The starting design is an antibody Fv directed at a PucR family transcriptional regulator from Actinomycetes.

Target: MALRLTDASTPAVDAADLGAMLLLAQTYDPEHPHEDVRALARLDRRSADVLRTLVEADSVRSAAAELGMHHSTVQARHEALTHTLGYDPRSNVGRMRYIAAALLLRLTDPVPPTRPGSPWNT

Starting design: VH: QVQLVQSGAEVKKPGASVKVSCKASGYDNIIGIINWVRQAPGQGLEWMGDIFFVSGNKQYDKKFQGRVTMTRDTSISTAYMELSRLRSDDTAVYYCARSVYYYRQRLGMDVWGQGTTVTVSS VL: DIQMTQSPSFLSASVGDRVTITCRASQGISNNLAWYQQKPEKAPKRLIYAASTLSSGVPSRFSGSGSGTEFTLTISSLQPEDFATYYCQQLYRYPLTFGQGTKLEIK

Predicted starting complex, target first:
């Protein structure tokens, strides 16, 4: 999943670890996803990786280095993502919108259990 | 809203294979799980298996293990079910249906395709 | 596998009646149960999920209850459009089995 909040080895999200975000998760209707969640779900893998790196990096320059892209290419990608998302993912509020949407999306497609025949539930 | 449109009716001989498609429209991507459910004439609903659309993780009912293959192509928002070595008792309407996994729970199938009639006759 | 047994298999009732359909699981499934309505020549429609939560757009005369192994679907005042076949489904363990169905017909 390209939109994970942490790396691929991270275990499933526990209710106790959500803190105040538990209220958000409890009131969200996953069958009528919020536009911010839908926007993330529409991204292809490459765009999702660029977005995650842009949100997590200290600067656009460090994001460019991590992605192996020229400065101007990352700036163009940042502008395109801002248009696609409807917010600037590097702004303070934009990072908060991204993090909330990424959490909600992850809650709909967790890392599968290793035991055969067990469903993805409690 | 997600809508699921299935491929058209099929008439097959015993021993053949059938591949049914299920395209999500109204969204670029499907968030959740695509289930395959069949219904023989005058009979009840029979769950065949599911696939998490984004991750591709899948599970089949053991009744169909070795004969069924469920796949998806995220680039065209389409899921597939292929059933091989068909026999007359595979004559049924085959449905795809979306369900959402959320917060350790499956919520059941909130969006259904129109069904695909597969007739297996000598 | 978890077996789901509905009762009755067939029910005849009049408009305005209160109707109850039951579903029993062969082992505990907590609240991981959905109810579906299916009319002839149509795909099923989900009525209830998580045993008791009403799906969006479903009339309030439908309600679900139960936990563990015993579940009920209730229609408080039957309407002409409610004559259909009803299925329960457990969503706790693979395979995600359905009940055999309850056909509700006009008396």
């Amino acid at each position: 999943m390209a939109l994970r909040l942490t790396d691929a080895s991270t275990p499933a999200v526990d209710a106790a670890d959500l803190g105040a975000m538990l209220l958000l998760a409890q009131t969200y209707d996953p069958e009528h996803p919020h536009e911010d969640v839908r926007a993330l779900a529409r991204l292809d893998r490459r765009s999702a990786d660029v977005l995650r790196t842009l949100v997590e990096a200290d600067s656009v320059r460090s994001a460019a280095a991590e992605l192996g892209m020229h400065h101007s290419t990352v700036q163009a990608r940042h502008e395109a993502l801002t248009h696609t998302l409807g917010y600037d993912p590097r702004s303070n509020v934009g990072r908060m919108r991204y993090i909330a949407a990424a959490l909600l999306l992850r809650l709909t497609d967790p890392v599968p259990p290793t035991r055969p025949g067990s469903p993805w539930n409690t | 809203q997600v809508q699921l449109v299935q491929s058209g009716a099929e008439v097959k001989k015993p021993g053949a294979s059938v591949k049914v498609s299920c395209k999500a429209s109204g969204y670029d991507n499907i968030i959740g799980i695509i289930n395959w459910v069949r219904q023989a004439p005058g009979q009840g609903l029979e769950w065949m298996g599911d696939i998490f659309f984004v991750s591709g993780n899948k599970q089949y009912d053991k009744k169909f293990q070795g004969r069924v293959t469920m796949t998806r192509d995220t680039s065209i928002s389409t899921a597939y079910m292929e059933l091989s070595r068909l026999r007359s008792d595979d004559t049924a309407v085959y449905y795809c249906a979306r369900s959402v996994y959320y917060y350790r729970q499956r919520l059941g199938m909130d969006v259904w395709g129109q069904g695909t009639t597969v007739t297996v006759s000598s | 596998d978890i077996q789901m047994t509905q009762s009755p298999s067939f029910l005849s009732a009049s408009v305005g009646d209160r109707v109850t359909i039951t579903c029993r699981a062969s082992q505990g499934i907590s609240n991981n149960l959905a109810w579906y309505q299916q009319k002839p020549e149509k795909a099923p429609k989900r009525l209830i999920y998580a045993a008791s939560t009403l799906s969006s757009g479903v009339p309030s005369r439908f309600s679900g209850s139960g936990s563990g192994t015993e579940f009920t679907l209730t229609i408080s005042s039957l309407q002409p459009e409610d004559f259909a076949t009803y299925y329960c489904q457990q969503l706790y363990r693979y395979p995600l089995t359905f009940g055999q169905g309850t056909k509700l017909e006009i008396k």

Binder residues carry H: or L: for heavy or light chain, numbered sequentially along each; unprefixed residues are the target's. CDR-H3 lies across L22–E31 and L107–P110, flanked by CDR-H1 near R38–R42 and CDR-H2 near D109. The light chain reaches E31 and the target's tail.

All structures and effects here are computed by a predictive model, not measured. Each step is compared with the baseline, the best design so far.

Q: H:Y101 rests against P110 and W120 and hydrogen-bonds to W120's backbone. Should I prioritize H:Y101F?

A: No particular reason; predicted binding is about the same, and the baseline stays. Phenylalanine keeps both ring contacts without the hydrogen bond, so the hydroxyl seems dispensable.

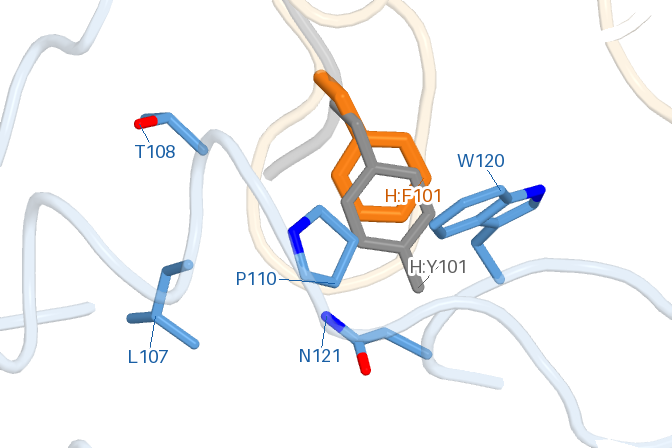
H:Y101F near P110 and W120, with the old side chain gray, the new one orange and target residues blue. Each close-up shows one of several predicted models, with close polar atoms joined by dashes; the description keeps to bonds found in a majority of the models.

Q: H:Y101 meets P110 and W120, while H-bonding at L:Y92 links its backbone to N121. Does H:Y101R + L:Y92R hurt binding?

A: Yes, it is predicted to, and the pair is dropped. The variant cannot be placed reliably. Trading rings for flexible, charged side chains may cost packing, but neither mutation is isolated.

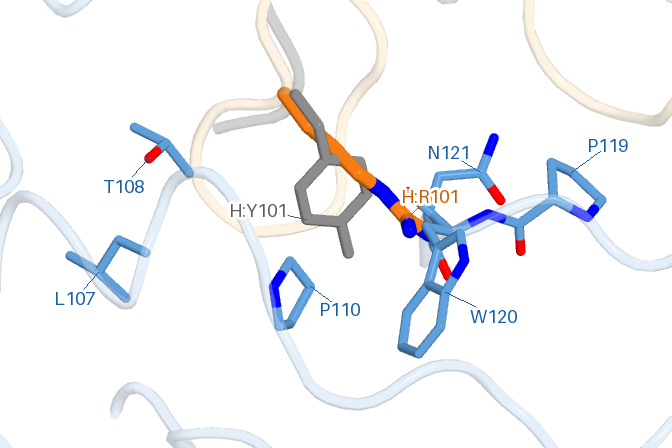
H:Y101R near P110 and W120, overlaid on the earlier pose.

Q: H:S55 makes a backbone hydrogen bond to D109; H:Y103 touches L22 and pairs backbones with L107. Is H:S55Y + H:Y103A neutral?

A: No, it is modelled as detrimental and set aside. No dependable pose emerges. Alanine may leave too little hydrophobic surface, or tyrosine may crowd CDR-H2.

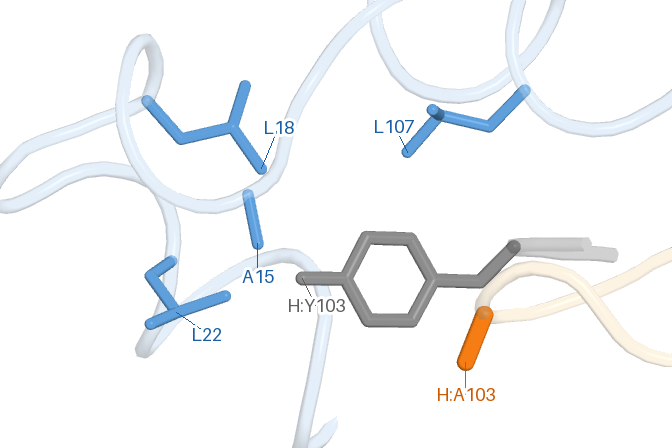
H:Y103A near L22 and L107, overlaid on the earlier pose.

Q: H:N57 leans on P112. What happens to binding with H:N57T?

A: Predicted binding improves, making this the baseline. Threonine only grazes P112, but H:F52 gains P110, and H:I30 reaches A41 as H:I31 leaves P33 and A41. The benefit may therefore be indirect.

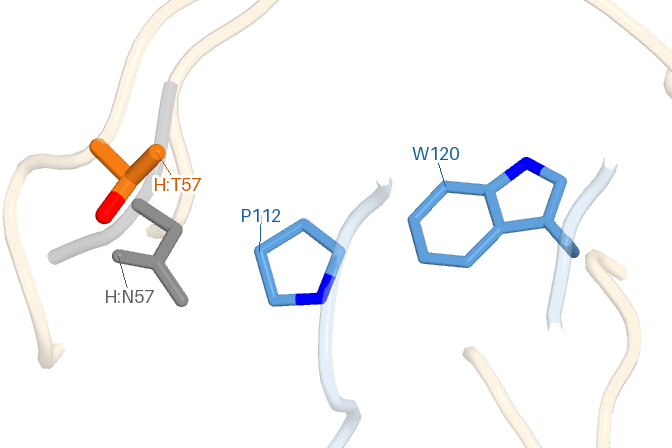
H:N57T beside P112 and W120.

Q: H:S55 now lacks a lasting contact, and H:Y103 holds L107 through packing and backbone pairing. Does binding get worse or better with H:S55R + H:Y103M?

A: Far better, by prediction, and both are kept. Arginine forms a salt bridge with D109 and touches V111; methionine retains the L107 contacts and adds A25. The pose shifts, shedding contacts with G117, P119 and W120. Charge pairing and a flexible hydrophobic fit could both contribute.

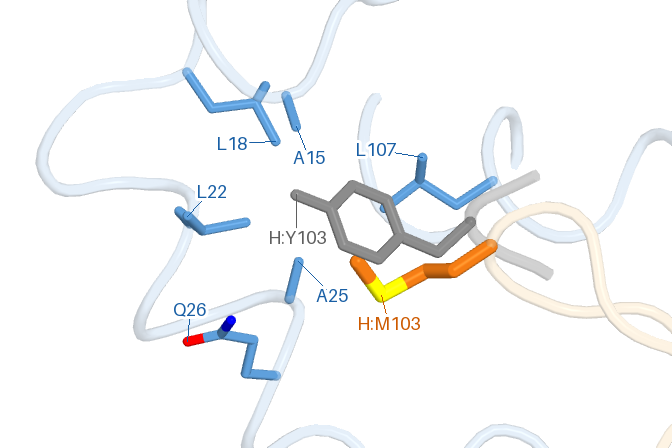
H:Y103M among L22, A25 and L107.

Q: H:V54 has no consistent target partner. Should H:V54L go into the affinity-maturation round?

A: Yes; it is expected to boost binding and joins the baseline. The longer leucine just reaches A41 and L105, and in a shifted pose H:I31 takes over P33, R38 and A41 from H:I30. Leucine may help seat the loops on this largely nonpolar patch.

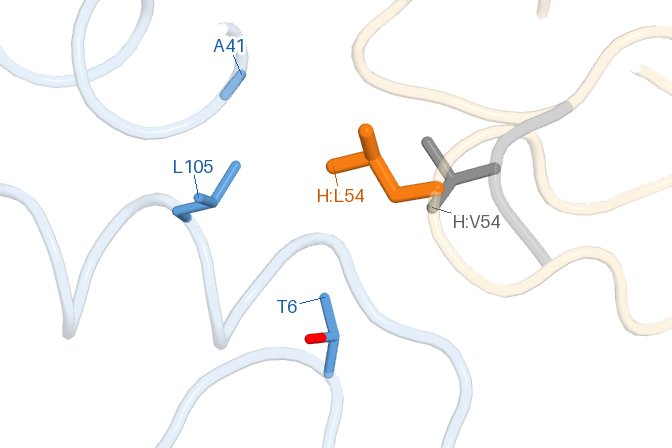
H:V54L beside A41 and L105.

Q: H:Y102 hydrogen-bonds to A25's backbone and nestles among Y28, P30 and L107; H:R104 skims P113, S118 and P119. Should I prioritize H:Y102R + H:R104L?

A: No, leave it out; predicted binding falls sharply. With no trustworthy pose, the cause is uncertain, though losing the well-packed tyrosine is plausible.

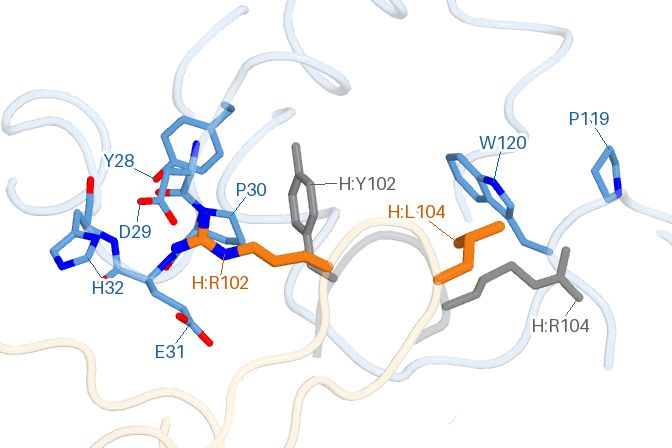
H:Y102R + H:R104L with Y28, P30 and P119, overlaid on the earlier pose.

Q: H:R104 only brushes the target's tail. Does H:R104F alone hurt binding?

A: Yes, computed binding weakens, so arginine stays. Phenylalanine gains W120, but the pose moves and H:I31 loses P33, R38 and A41, partly replaced by H:I30. The new contact may draw the binder from a better seat.

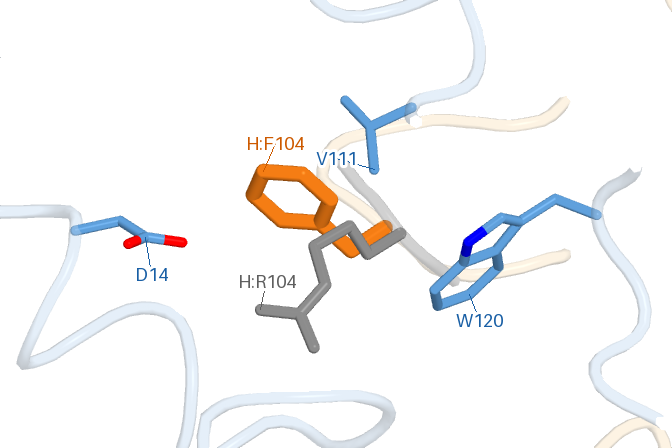
H:R104F near V111 and W120, with the old binder overlaid on the new pose.

Q: H:Y101 now lies against D109 and P110, and H:L107 against E31. Is H:Y101T + H:L107I neutral?

A: No, it is predicted to be detrimental and is not kept. Threonine scarcely reaches L107 and T108, and isoleucine grazes P30 and E31. Packing seems to loosen, although L:Y94 gains W120 in the altered pose.

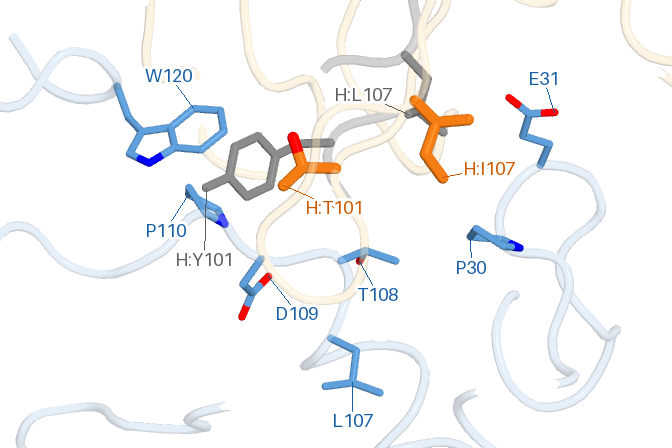
H:Y101T + H:L107I with P30, E31, T108 and P110.

Q: H:I33 makes no stable contact, while H:F52 covers T108, D109 and P110. What happens with H:I33F + H:F52D?

A: Binding is expected to improve, and both carry forward. H:F33 takes over P110, while H:D52 sits near the likewise negative D109. As the pose adjusts, H:L54 settles on A41 and H:R55 hydrogen-bonds to the L105 and T108 backbones. These gains may outweigh the repulsion, but neither mutation can be credited alone.

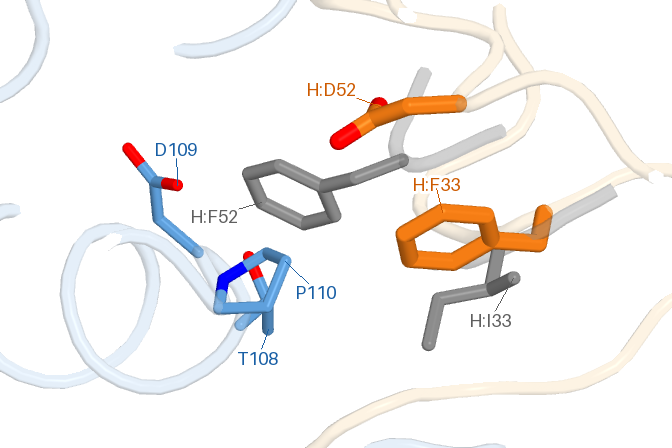
H:I33F + H:F52D beside T108, D109 and P110.

Q: H:F33 covers P110, and H:M103 fits against A25 and L107. Is binding worse or better with H:F33E + H:M103V?

A: Much worse in the prediction, so the baseline holds. Glutamate hardly meets P110, and valine keeps only the backbone bond to L107. The binder shifts, and H:R55 loses its hydrogen bonds to L105 and T108. Reduced nonpolar packing is a likely cause.

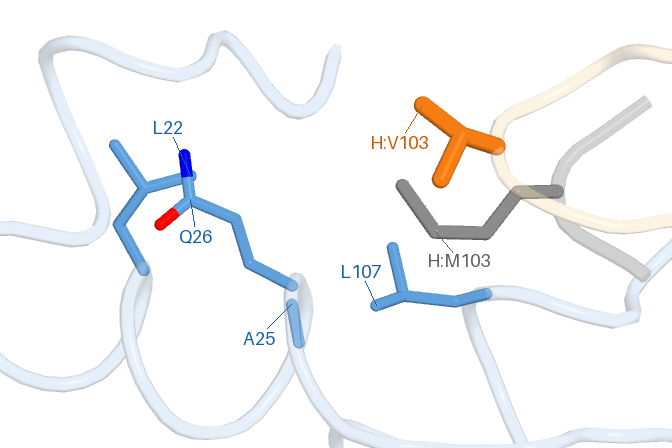
H:M103V near A25 and L107.

Q: H:M103 contacts A25 and L107, while H:R104 now has no regular partner. Should H:M103Y + H:R104H go into affinity maturation?

A: No; it badly undermines predicted binding. Tyrosine preserves methionine's contacts and histidine adds none, so local contacts do not explain the drop. The pose changes, however, and H:R55 again loses its bonds to L105 and T108.

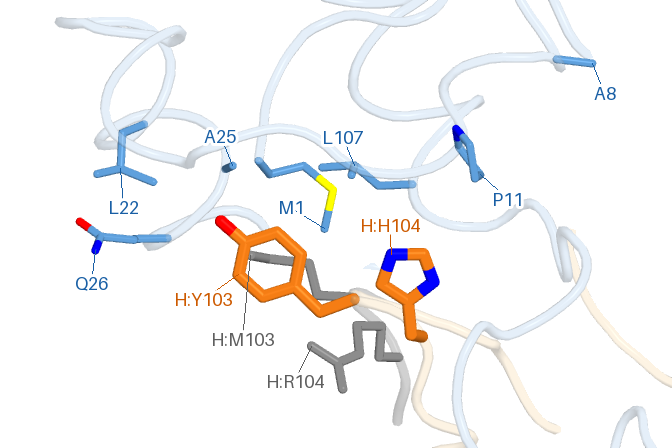
H:M103Y + H:R104H with L22, A25 and L107.

Q: H:V100 sits against P30 and E31. Should I prioritize H:V100K?

A: No; modelled binding falls steeply, and valine stays. Lysine touches E31 and hydrogen-bonds to P30's backbone, but the pose shifts: H:I31 gives up P33, A41 and L105, with H:N29 and H:I30 partly substituting. The long, charged side chain may fit poorly despite the nearby acid.

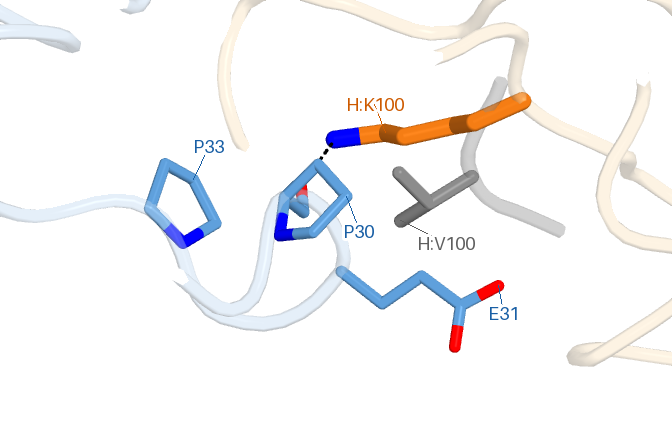
H:V100K beside P30, E31 and P33.

Q: H:D110 touches E31, putting like charges close together. Does H:D110T hurt binding?

A: No, predicted binding is essentially unchanged, and the baseline stands. Threonine makes only glancing contact with E31; reduced repulsion and reduced packing may cancel.

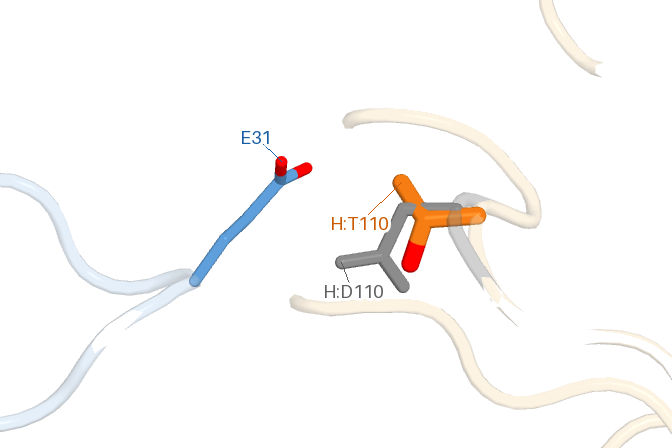
H:D110T beside E31.

Q: H:D52 neighbors D109, and H:Y102 bonds to A25's backbone amid Y28, P30 and L107. Is H:D52I + H:Y102K neutral?

A: No, it is computed to be strongly detrimental and is dropped. Isoleucine meets P110 and P112; lysine touches P30 and bonds to the Q26 and Y28 backbones. In the shifted pose H:R55 leaves L105 and T108 for P110. The new contacts apparently cannot replace the ring and the arginine's former bonds.

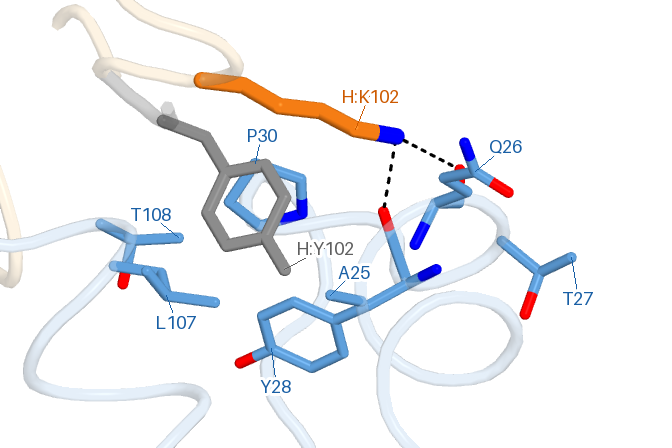
H:Y102K among Q26, Y28 and P30.

Q: With H:D52 still near D109 and H:Y102 bonded to A25, what happens with H:D52G + H:Y102F?

A: Predicted binding deteriorates, and neither is kept. Glycine makes no lasting contact; phenylalanine keeps the ring packing and adds T108 but loses the A25 bond. The pose moves, and H:R55 loses its L105 and T108 bonds. The hydroxyl may matter, or H:D52 may help orient H:R55.

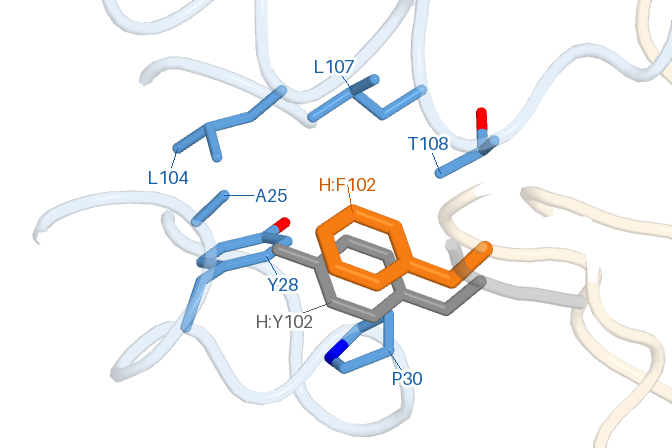
H:Y102F among A25, Y28, P30 and L107.

The best design of the series carries H:I33F + H:F52D + H:V54L + H:S55R + H:N57T + H:Y103M. Its interface is confidently modelled, and its predicted binding is far better than the start's.

Final design: VH: QVQLVQSGAEVKKPGASVKVSCKASGYDNIIGFINWVRQAPGQGLEWMGDIDFLRGTKQYDKKFQGRVTMTRDTSISTAYMELSRLRSDDTAVYYCARSVYYMRQRLGMDVWGQGTTVTVSS VL: DIQMTQSPSFLSASVGDRVTITCRASQGISNNLAWYQQKPEKAPKRLIYAASTLSSGVPSRFSGSGSGTEFTLTISSLQPEDFATYYCQQLYRYPLTFGQGTKLEIK

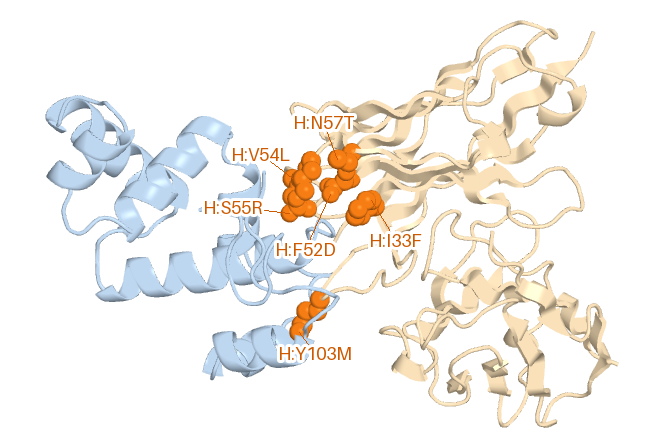
The final complex, with the target pale blue, the binder pale orange and side chains that differ from the start as orange spheres.

For this target, the predictions favor a CDR-H3 that combines nonpolar packing with backbone hydrogen bonds: compact valine at H:100 against P30 and E31, an aromatic ring at H:101 over P110, tyrosine at H:102 bonded to A25, and methionine at H:103 along L107. Alongside, they favor arginine at H:55 engaging D109, L105 and T108, a ring at H:33 on P110, aliphatic side chains at H:31 and H:54 near A41, and threonine at H:57. Salt bridges from H:D28 to R42 and L:R46 to E31 complete the interface. The preferences at H:33, H:52, H:55, H:102 and H:103 rest on paired mutations, as does the need for a ring at H:101.

The predictions disfavor positive charges at H:100 through H:102, short side chains at H:103, and the tested replacements of H:R104, despite its sparse contact. Like charges near D109 and E31 appear tolerable, whereas new contacts are a poor trade when H:R55 loses its hydrogen bonds.